Editing a minibinder against ComK

The target is the ComK protein from Bacillales.

Target sequence: MVIVLNGLEGYRHIEWLSIQAVETYETEHYLTRIIASQGVYYSTCRISTFMNRICHLNGSTYEGRVIAARKLLSVLRQPPILIGYSTNTIIAIPFPKADKGSIYLFHRQFTATALEDGTTLIKTHQGSEFIITIGQRAFKRRMDQAEMFFQMMKP

Starting binder sequence: SLSKFLEKAIENSGGLPEEFRQILENLLEKAKRVEAAGPGNKRLRKIFEFNINFNIEEYKDEDDPEEAEKQIKILEELKKLLEKFKNQ

The two are predicted to dock like this:
Amino acid sequence: MVIVLNGLEGYRHIEWLSIQAVETYETEHYLTRIIASQGVYYSTCRISTFMNRICHLNGSTYEGRVIAARKLLSVLRQPPILIGYSTNTIIAIPFPKADKGSIYLFHRQFTATALEDGTTLIKTHQGSEFIITIGQRAFKRRMDQAEMFFQMMKP
Amino acid sequence: SLSKFLEKAIENSGGLPEEFRQILENLLEKAKRVEAAGPGNKRLRKIFEFNINFNIEEYKDEDDPEEAEKQIKILEELKKLLEKFKNQ
Repeated sequence: MVIVLNGLEGYRHIEWLSIQAVETYETEHYLTRIIASQGVYYSTCRISTFMNRICHLNGSTYEGRVIAARKLLSVLRQPPILIGYSTNTIIAIPFPKADKGSIYLFHRQFTATALEDGTTLIKTHQGSEFIITIGQRAFKRRMDQAEMFFQMMKP
Repeated sequence: SLSKFLEKAIENSGGLPEEFRQILENLLEKAKRVEAAGPGNKRLRKIFEFNINFNIEEYKDEDDPEEAEKQIKILEELKKLLEKFKNQ
């Protein structure tokens, strides 16, 4: 059974999810795929709309969180985004997809393996796999930035 | 001082990308906090140094060495000033 995160029931479901990744996933019926420890979910919304919705559920907008991260980290491009403070500090890290669209990796919710072609293989703890195509030095720098941001923002 | 160097760098940044000017302005605000906290505040200083190094390495990975060279030189000088501040 395919679980779709749209409307009021979808919003309630999101609050209970331990999200590990969110990616552009264009099909006939869906635009966004959500990888959580509980399973794989879909949305008919574009990834930017879905990410903004998660931010709204946590009391702000996506844009506001980008502005805050830019100031806190003195960086303009692709900052990590603080999603929430629930029981844990939740940080989403944006990356481009190889062909088109974006993927957000949730900090500490995956393992990474450097590949011979200079890309990085990501395996979420749920078991989904992705290829991150930015250079491996830049990837590590982004991971170090996300860890620093996590330490700055944890209660 | 960290903040005076950054103020002068911003003033002289007319030929540099607006993106870099915004980075310098953000670093200036942090520099003022580092200065006010004093050299003994290791946490604030380490975060500031990380942000400087992050931007240096981002520019080193760009394909435009002329623009990258100017930005890197400014950030490297700021890093040197931070080391002097640390040792006061």

All structures and binding effects described here are computed rather than measured.

The first variant, Asn26→Ser/Lys30→Ile, is predicted to be severely damaging. In the binder's second helix, Ser26 gains hydrogen bonds to the target's Ser74 and Lys71 backbone. However, Lys30 had bonded to the backbone of target Lys71 and Leu72, which isoleucine's hydrocarbon side chain cannot do, and that loss may outweigh the gain. Binder Glu19 also loses its salt bridge to target Arg77. The starting design remains the incumbent.

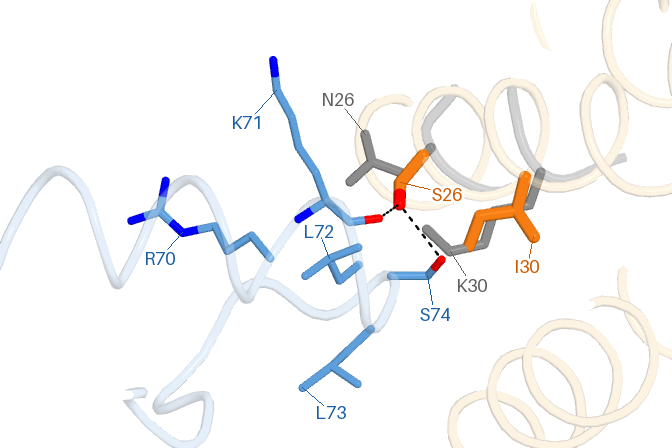
Asn26→Ser/Lys30→Ile beside target residues Arg70 to Ser74, with old side chains in gray, new ones in orange and the target's residues in blue. Each close-up shows one of several predicted models, with close polar atoms joined by dashes; only those that persist from model to model count as bonds in the text.

With Arg43→Phe/Phe54→Glu, both in the third helix, predicted affinity falls sharply, and the model cannot place the binder reliably. Arg43 only grazed the target, whereas Phe54 lay against its Val75, Arg141 and Gln145. Trading that broad ring for a charged group is the likelier culprit.

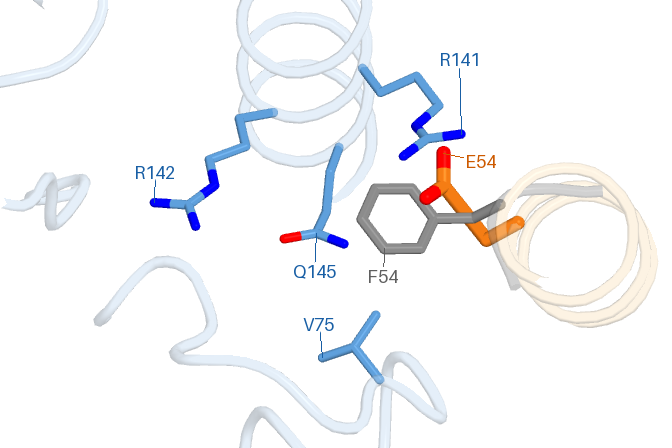
Phe54→Glu with target Val75, Arg141, Arg142 and Gln145.

Phe50→Val/Glu62→Met is expected to be a far weaker binder, again with no trustworthy docked structure. Phe50, in the third helix, covered target Asp144, Gln145 and Met148, a span probably too wide for valine. Methionine also cannot keep Glu62's salt bridge to target Arg77, so either edit could contribute.

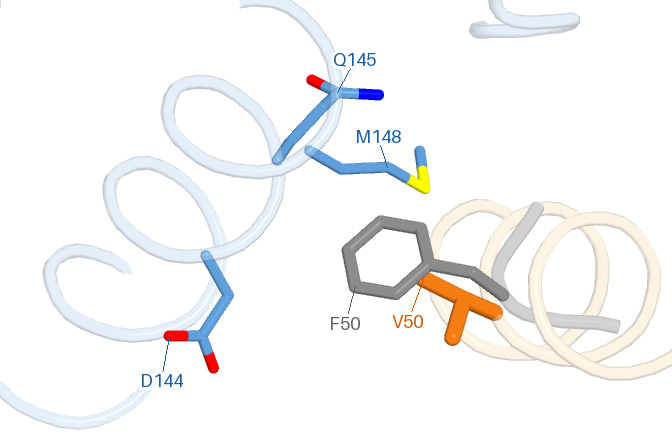
Phe50→Val with target Asp144, Gln145 and Met148.

Asn26→Ser/Phe54→Tyr is predicted to improve binding and becomes the incumbent. Ser26 again bonds to the target's Ser74 and Lys71 backbone. Tyr54 preserves the ring's packing and adds a hydrogen bond to target Gln145, plausibly because a hydroxyl suits this partly polar patch. Neither edit can take sole credit, but Ser26's presence here points to Ile30 as the first variant's problem.

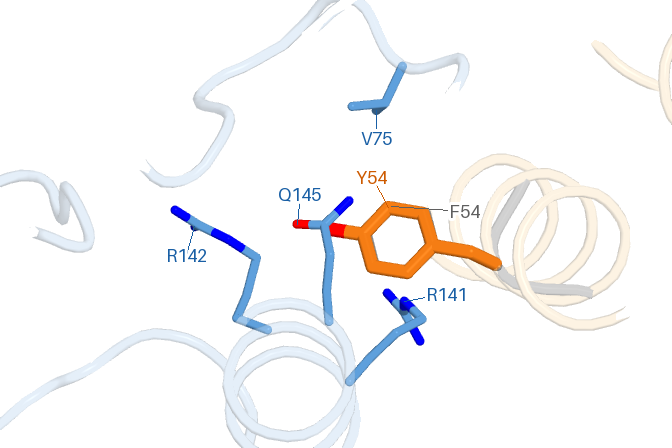
Phe54→Tyr with target Val75, Arg141, Arg142 and Gln145.

Ser26→Gly/Asp61→Glu comes out far behind in the prediction. Glycine gives up the serine's hydrogen bonds and may loosen the second helix. In the third helix, Asp61 formed salt bridges to target Arg137 and Arg141, while the longer glutamate keeps only the latter.

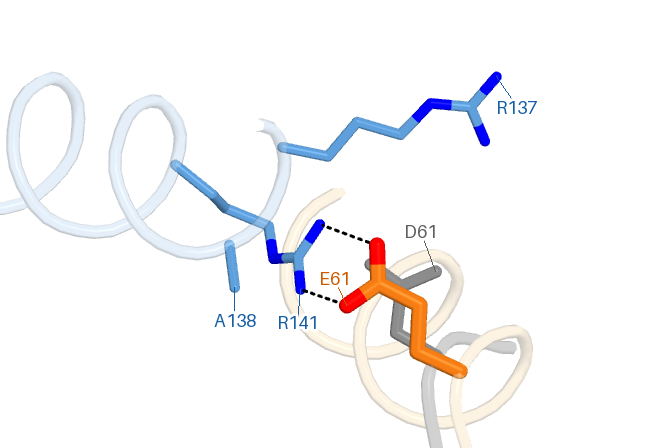
Asp61→Glu with target Arg137, Ala138 and Arg141.

Glu57→Asp/Asp61→Glu is predicted to impair binding. Both third-helix positions stay acidic, yet both lose their salt bridges to target Arg137, and binder Glu58 lets go of target Arg141. Reach seems to matter here as well as charge. The smaller setback suggests that Gly26 added to the previous variant's damage.

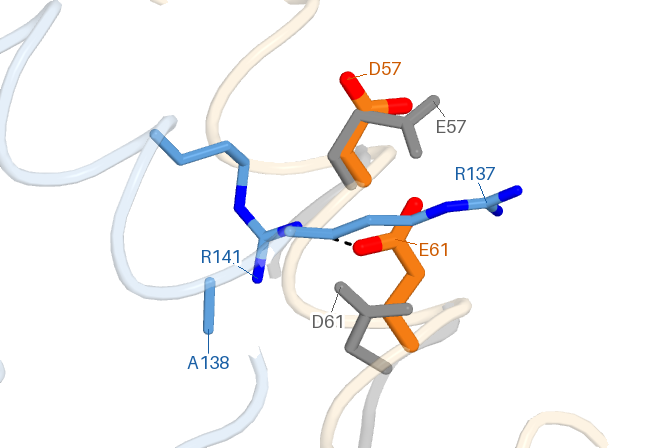
Glu57→Asp/Asp61→Glu with target Arg137, Ala138 and Arg141.

For Lys30→Ser/Asn51→Lys, predicted affinity rises, and the pair is carried forward. Ser30 surrenders the lysine's hydrogen bonds and hardly reaches the target. Lys51, from the third helix, keeps the asparagine's packing on target Leu73 and Ser74 and picks up the bond to the target's Leu72 backbone. One lysine apparently takes over from another, a substitute that the Ile30 variant lacked.

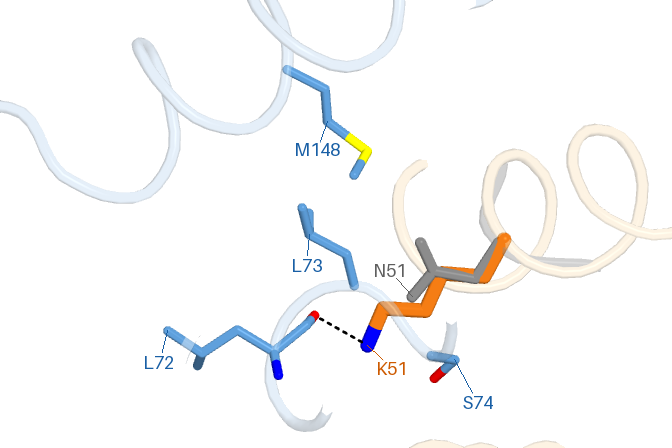
Asn51→Lys with target Leu72, Leu73, Ser74 and Met148.

Phe50→His/Glu58→Asp is expected to be a weaker binder. Histidine touches the same target residues as phenylalanine, but its smaller, more polar ring may suit target Met148 less well. Asp58 retains the salt bridge to target Arg141 while losing the glutamate's packing against it.

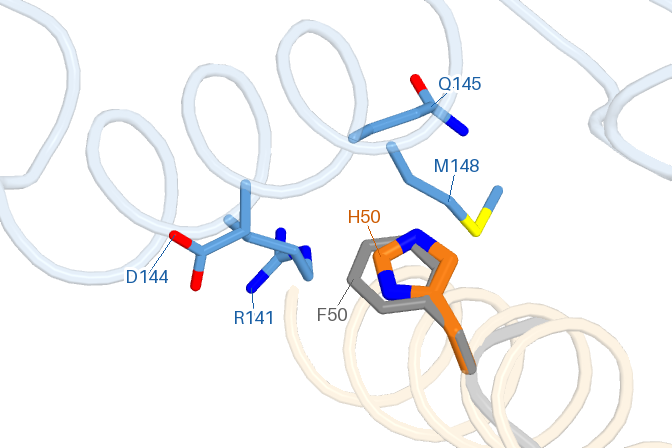
Phe50→His with target Arg141, Asp144, Gln145 and Met148.

The prediction for Ile23→Val/Phe50→Val is much poorer than for the incumbent, and the binder's placement becomes uncertain. Ile23, in the second helix, only brushed target Ser74 and Val75. Since both Val50 variants fare this way, suspicion falls on the missing ring.

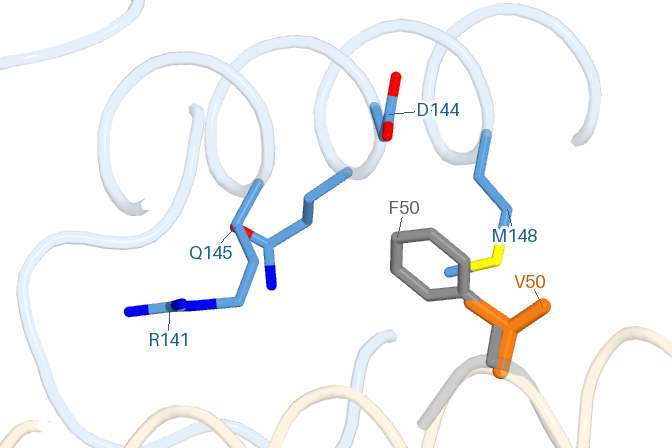
Phe50→Val with target Arg141, Asp144, Gln145 and Met148.

Ser30→Arg/Tyr54→Trp is predicted to impair binding heavily, leaving no dependable complex to inspect. Tryptophan may be too bulky for tyrosine's place among target Val75, Arg141 and Gln145. Arginine might also crowd the target loop now held by binder Lys51, and these possibilities cannot be separated.

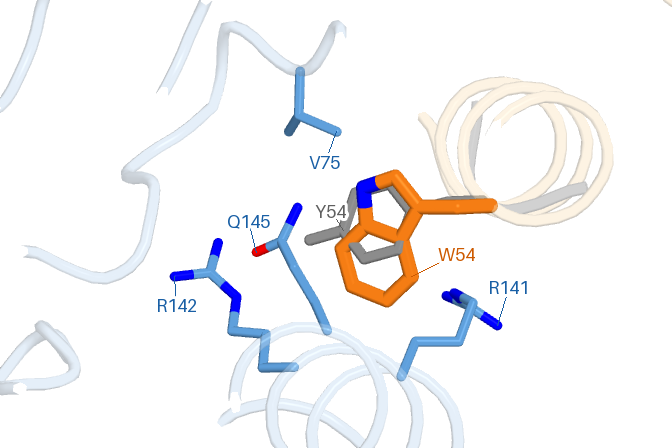
Tyr54→Trp with target Val75, Arg141, Arg142 and Gln145.

Glu19→Leu/Glu57→Lys is predicted to be tolerated, but offers no clear gain and is not kept. Leu19, in the second helix, rests on target Leu76 as glutamate did, while Lys57 largely withdraws from the like-charged target Arg141. Binder Glu62 loses its salt bridge to target Arg77. New hydrogen bonds, from binder Arg43 to the target's Met152 backbone and from binder Tyr54 to target Arg141, may compensate.

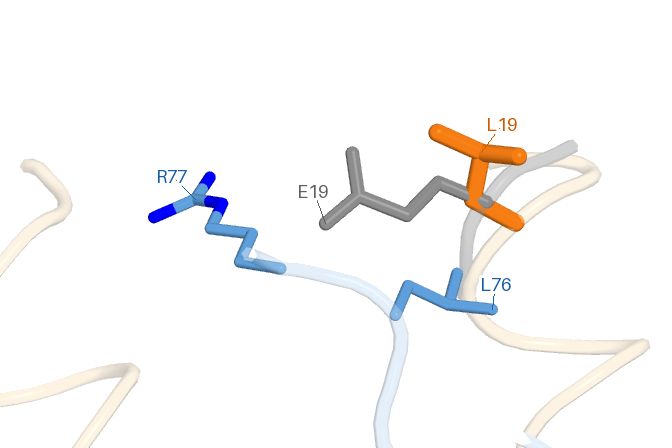
Glu19→Leu with target Leu76 and Arg77.

Predicted affinity falls with Glu19→Phe/Phe50→His. Phe19 still lies on target Leu76, but His50 loses contact with target Gln145, and so does the hydrogen bond from binder Tyr54. A change at position 50 may thus unsettle its neighbour one helical turn away.

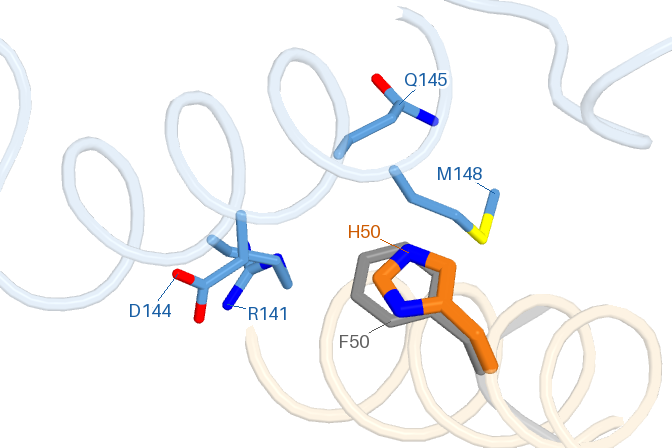
Phe50→His with target Arg141, Asp144, Gln145 and Met148.

Leu27→Thr/Phe50→Glu is predicted to be very damaging, and no convincing binding arrangement emerges. Glutamate would put a negative charge near target Asp144 and remove the hydrophobic cover from target Met148. Threonine also shortens a second-helix side chain that leaned on target Ser74.

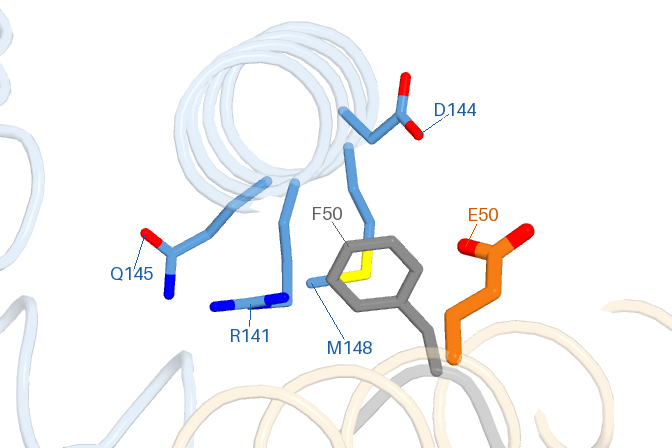
Phe50→Glu, laid onto the incumbent's pose, with target Arg141, Asp144, Gln145 and Met148.

Phe50→Tyr/Asn55→Thr likewise trails far behind in the prediction, without a reliable pose. Asn55, in the third helix, hydrogen-bonded to the target's Ser74 backbone, which the shorter threonine may not reach. The added hydroxyl at position 50 could also fit poorly, though the pairing leaves that unproven.

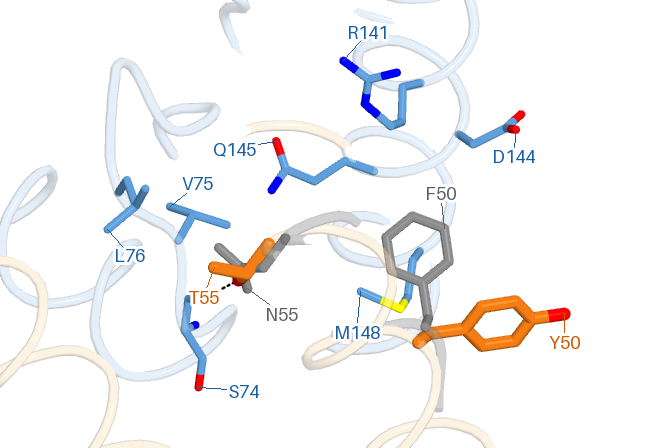
Phe50→Tyr/Asn55→Thr with target residues including Ser74, Asp144, Gln145 and Met148.

Asp63→Gly/Gln71→Phe is predicted to be advantageous and becomes the incumbent. Binder position 63 lies in a loop and binder position 71 in the fourth helix, and neither touches the target consistently before or after. Binder Glu62 even loses its salt bridge to target Arg77. The contacts do not explain the gain, which might come from the binder's own fold.

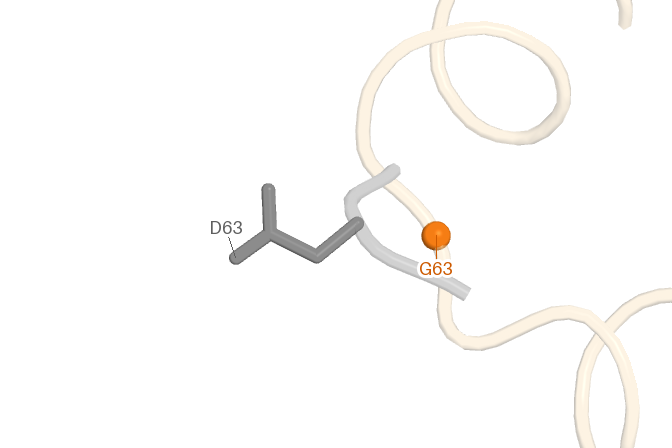
Asp63→Gly, with the old binder laid onto the new pose and no target residue near enough to draw.

Leu27→Phe/Arg43→Tyr leaves predicted binding about level, so the incumbent stays. Phe27 sits against target Ser74 much as leucine did. Tyr43 drops the hydrogen bond that Arg43 makes to the target's Met152 backbone in the incumbent, perhaps offset by a new one between binder Lys51 and target Ser74.

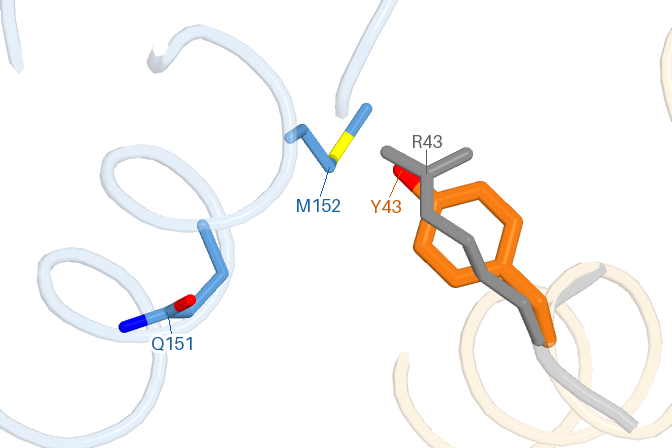
Arg43→Tyr with target Gln151 and Met152.

Glu57→Asp/Tyr59→Phe makes little predicted difference and is not adopted. Asp57 retreats from target Arg141, while Phe59, also in the third helix, settles against target Arg77, which tyrosine only skimmed. This neutral result hints that Glu61 was the costlier partner when paired with Asp57 earlier.

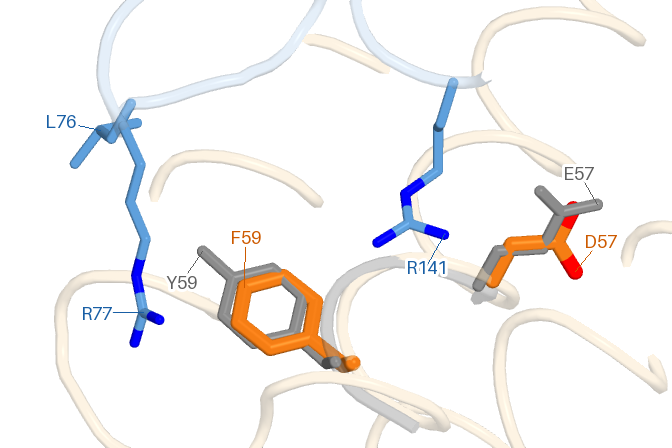
Glu57→Asp/Tyr59→Phe with target Leu76, Arg77 and Arg141.

The best design carries Asn26→Ser/Lys30→Ser/Asn51→Lys/Phe54→Tyr/Asp63→Gly/Gln71→Phe. It is expected to be a much stronger binder than the starting design, and its interface is modelled with confidence.

Final binder sequence: SLSKFLEKAIENSGGLPEEFRQILESLLESAKRVEAAGPGNKRLRKIFEFKINYNIEEYKDEGDPEEAEKFIKILEELKKLLEKFKNQ

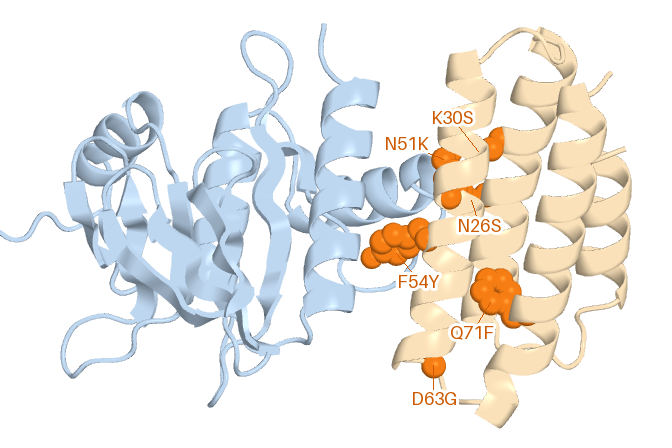
The final complex, with the target in pale blue, the binder in pale orange and side chains that differ from the start as orange spheres.

Against ComK, the predictions favor an aromatic pair on the binder's third helix: Phe50 across target Asp144, Gln145 and Met148, and Tyr54 against target Val75 and Arg141, bonded to target Gln145. They also favor hydrogen-bond donors facing the target backbone at Lys71, Leu72 and Ser74, supplied by binder Ser26, Lys51 and Asn55. A small serine serves at position 30 when Lys51 is present. The target's Arg137 and Arg141 appear to want acids of the right length, with Glu58 and Asp61 preferred.

Binder positions 19, 43, 57 and 59 look more forgiving, as does phenylalanine at 27, while Gly63 and Phe71 are favored together for unclear reasons. Bearing in mind that every edit was tested with a partner, the predictions advise against replacing Phe50, putting glutamate or tryptophan at 54, lengthening Asp61, or removing a hydrogen bond to the target's Lys71–Ser74 stretch without supplying another.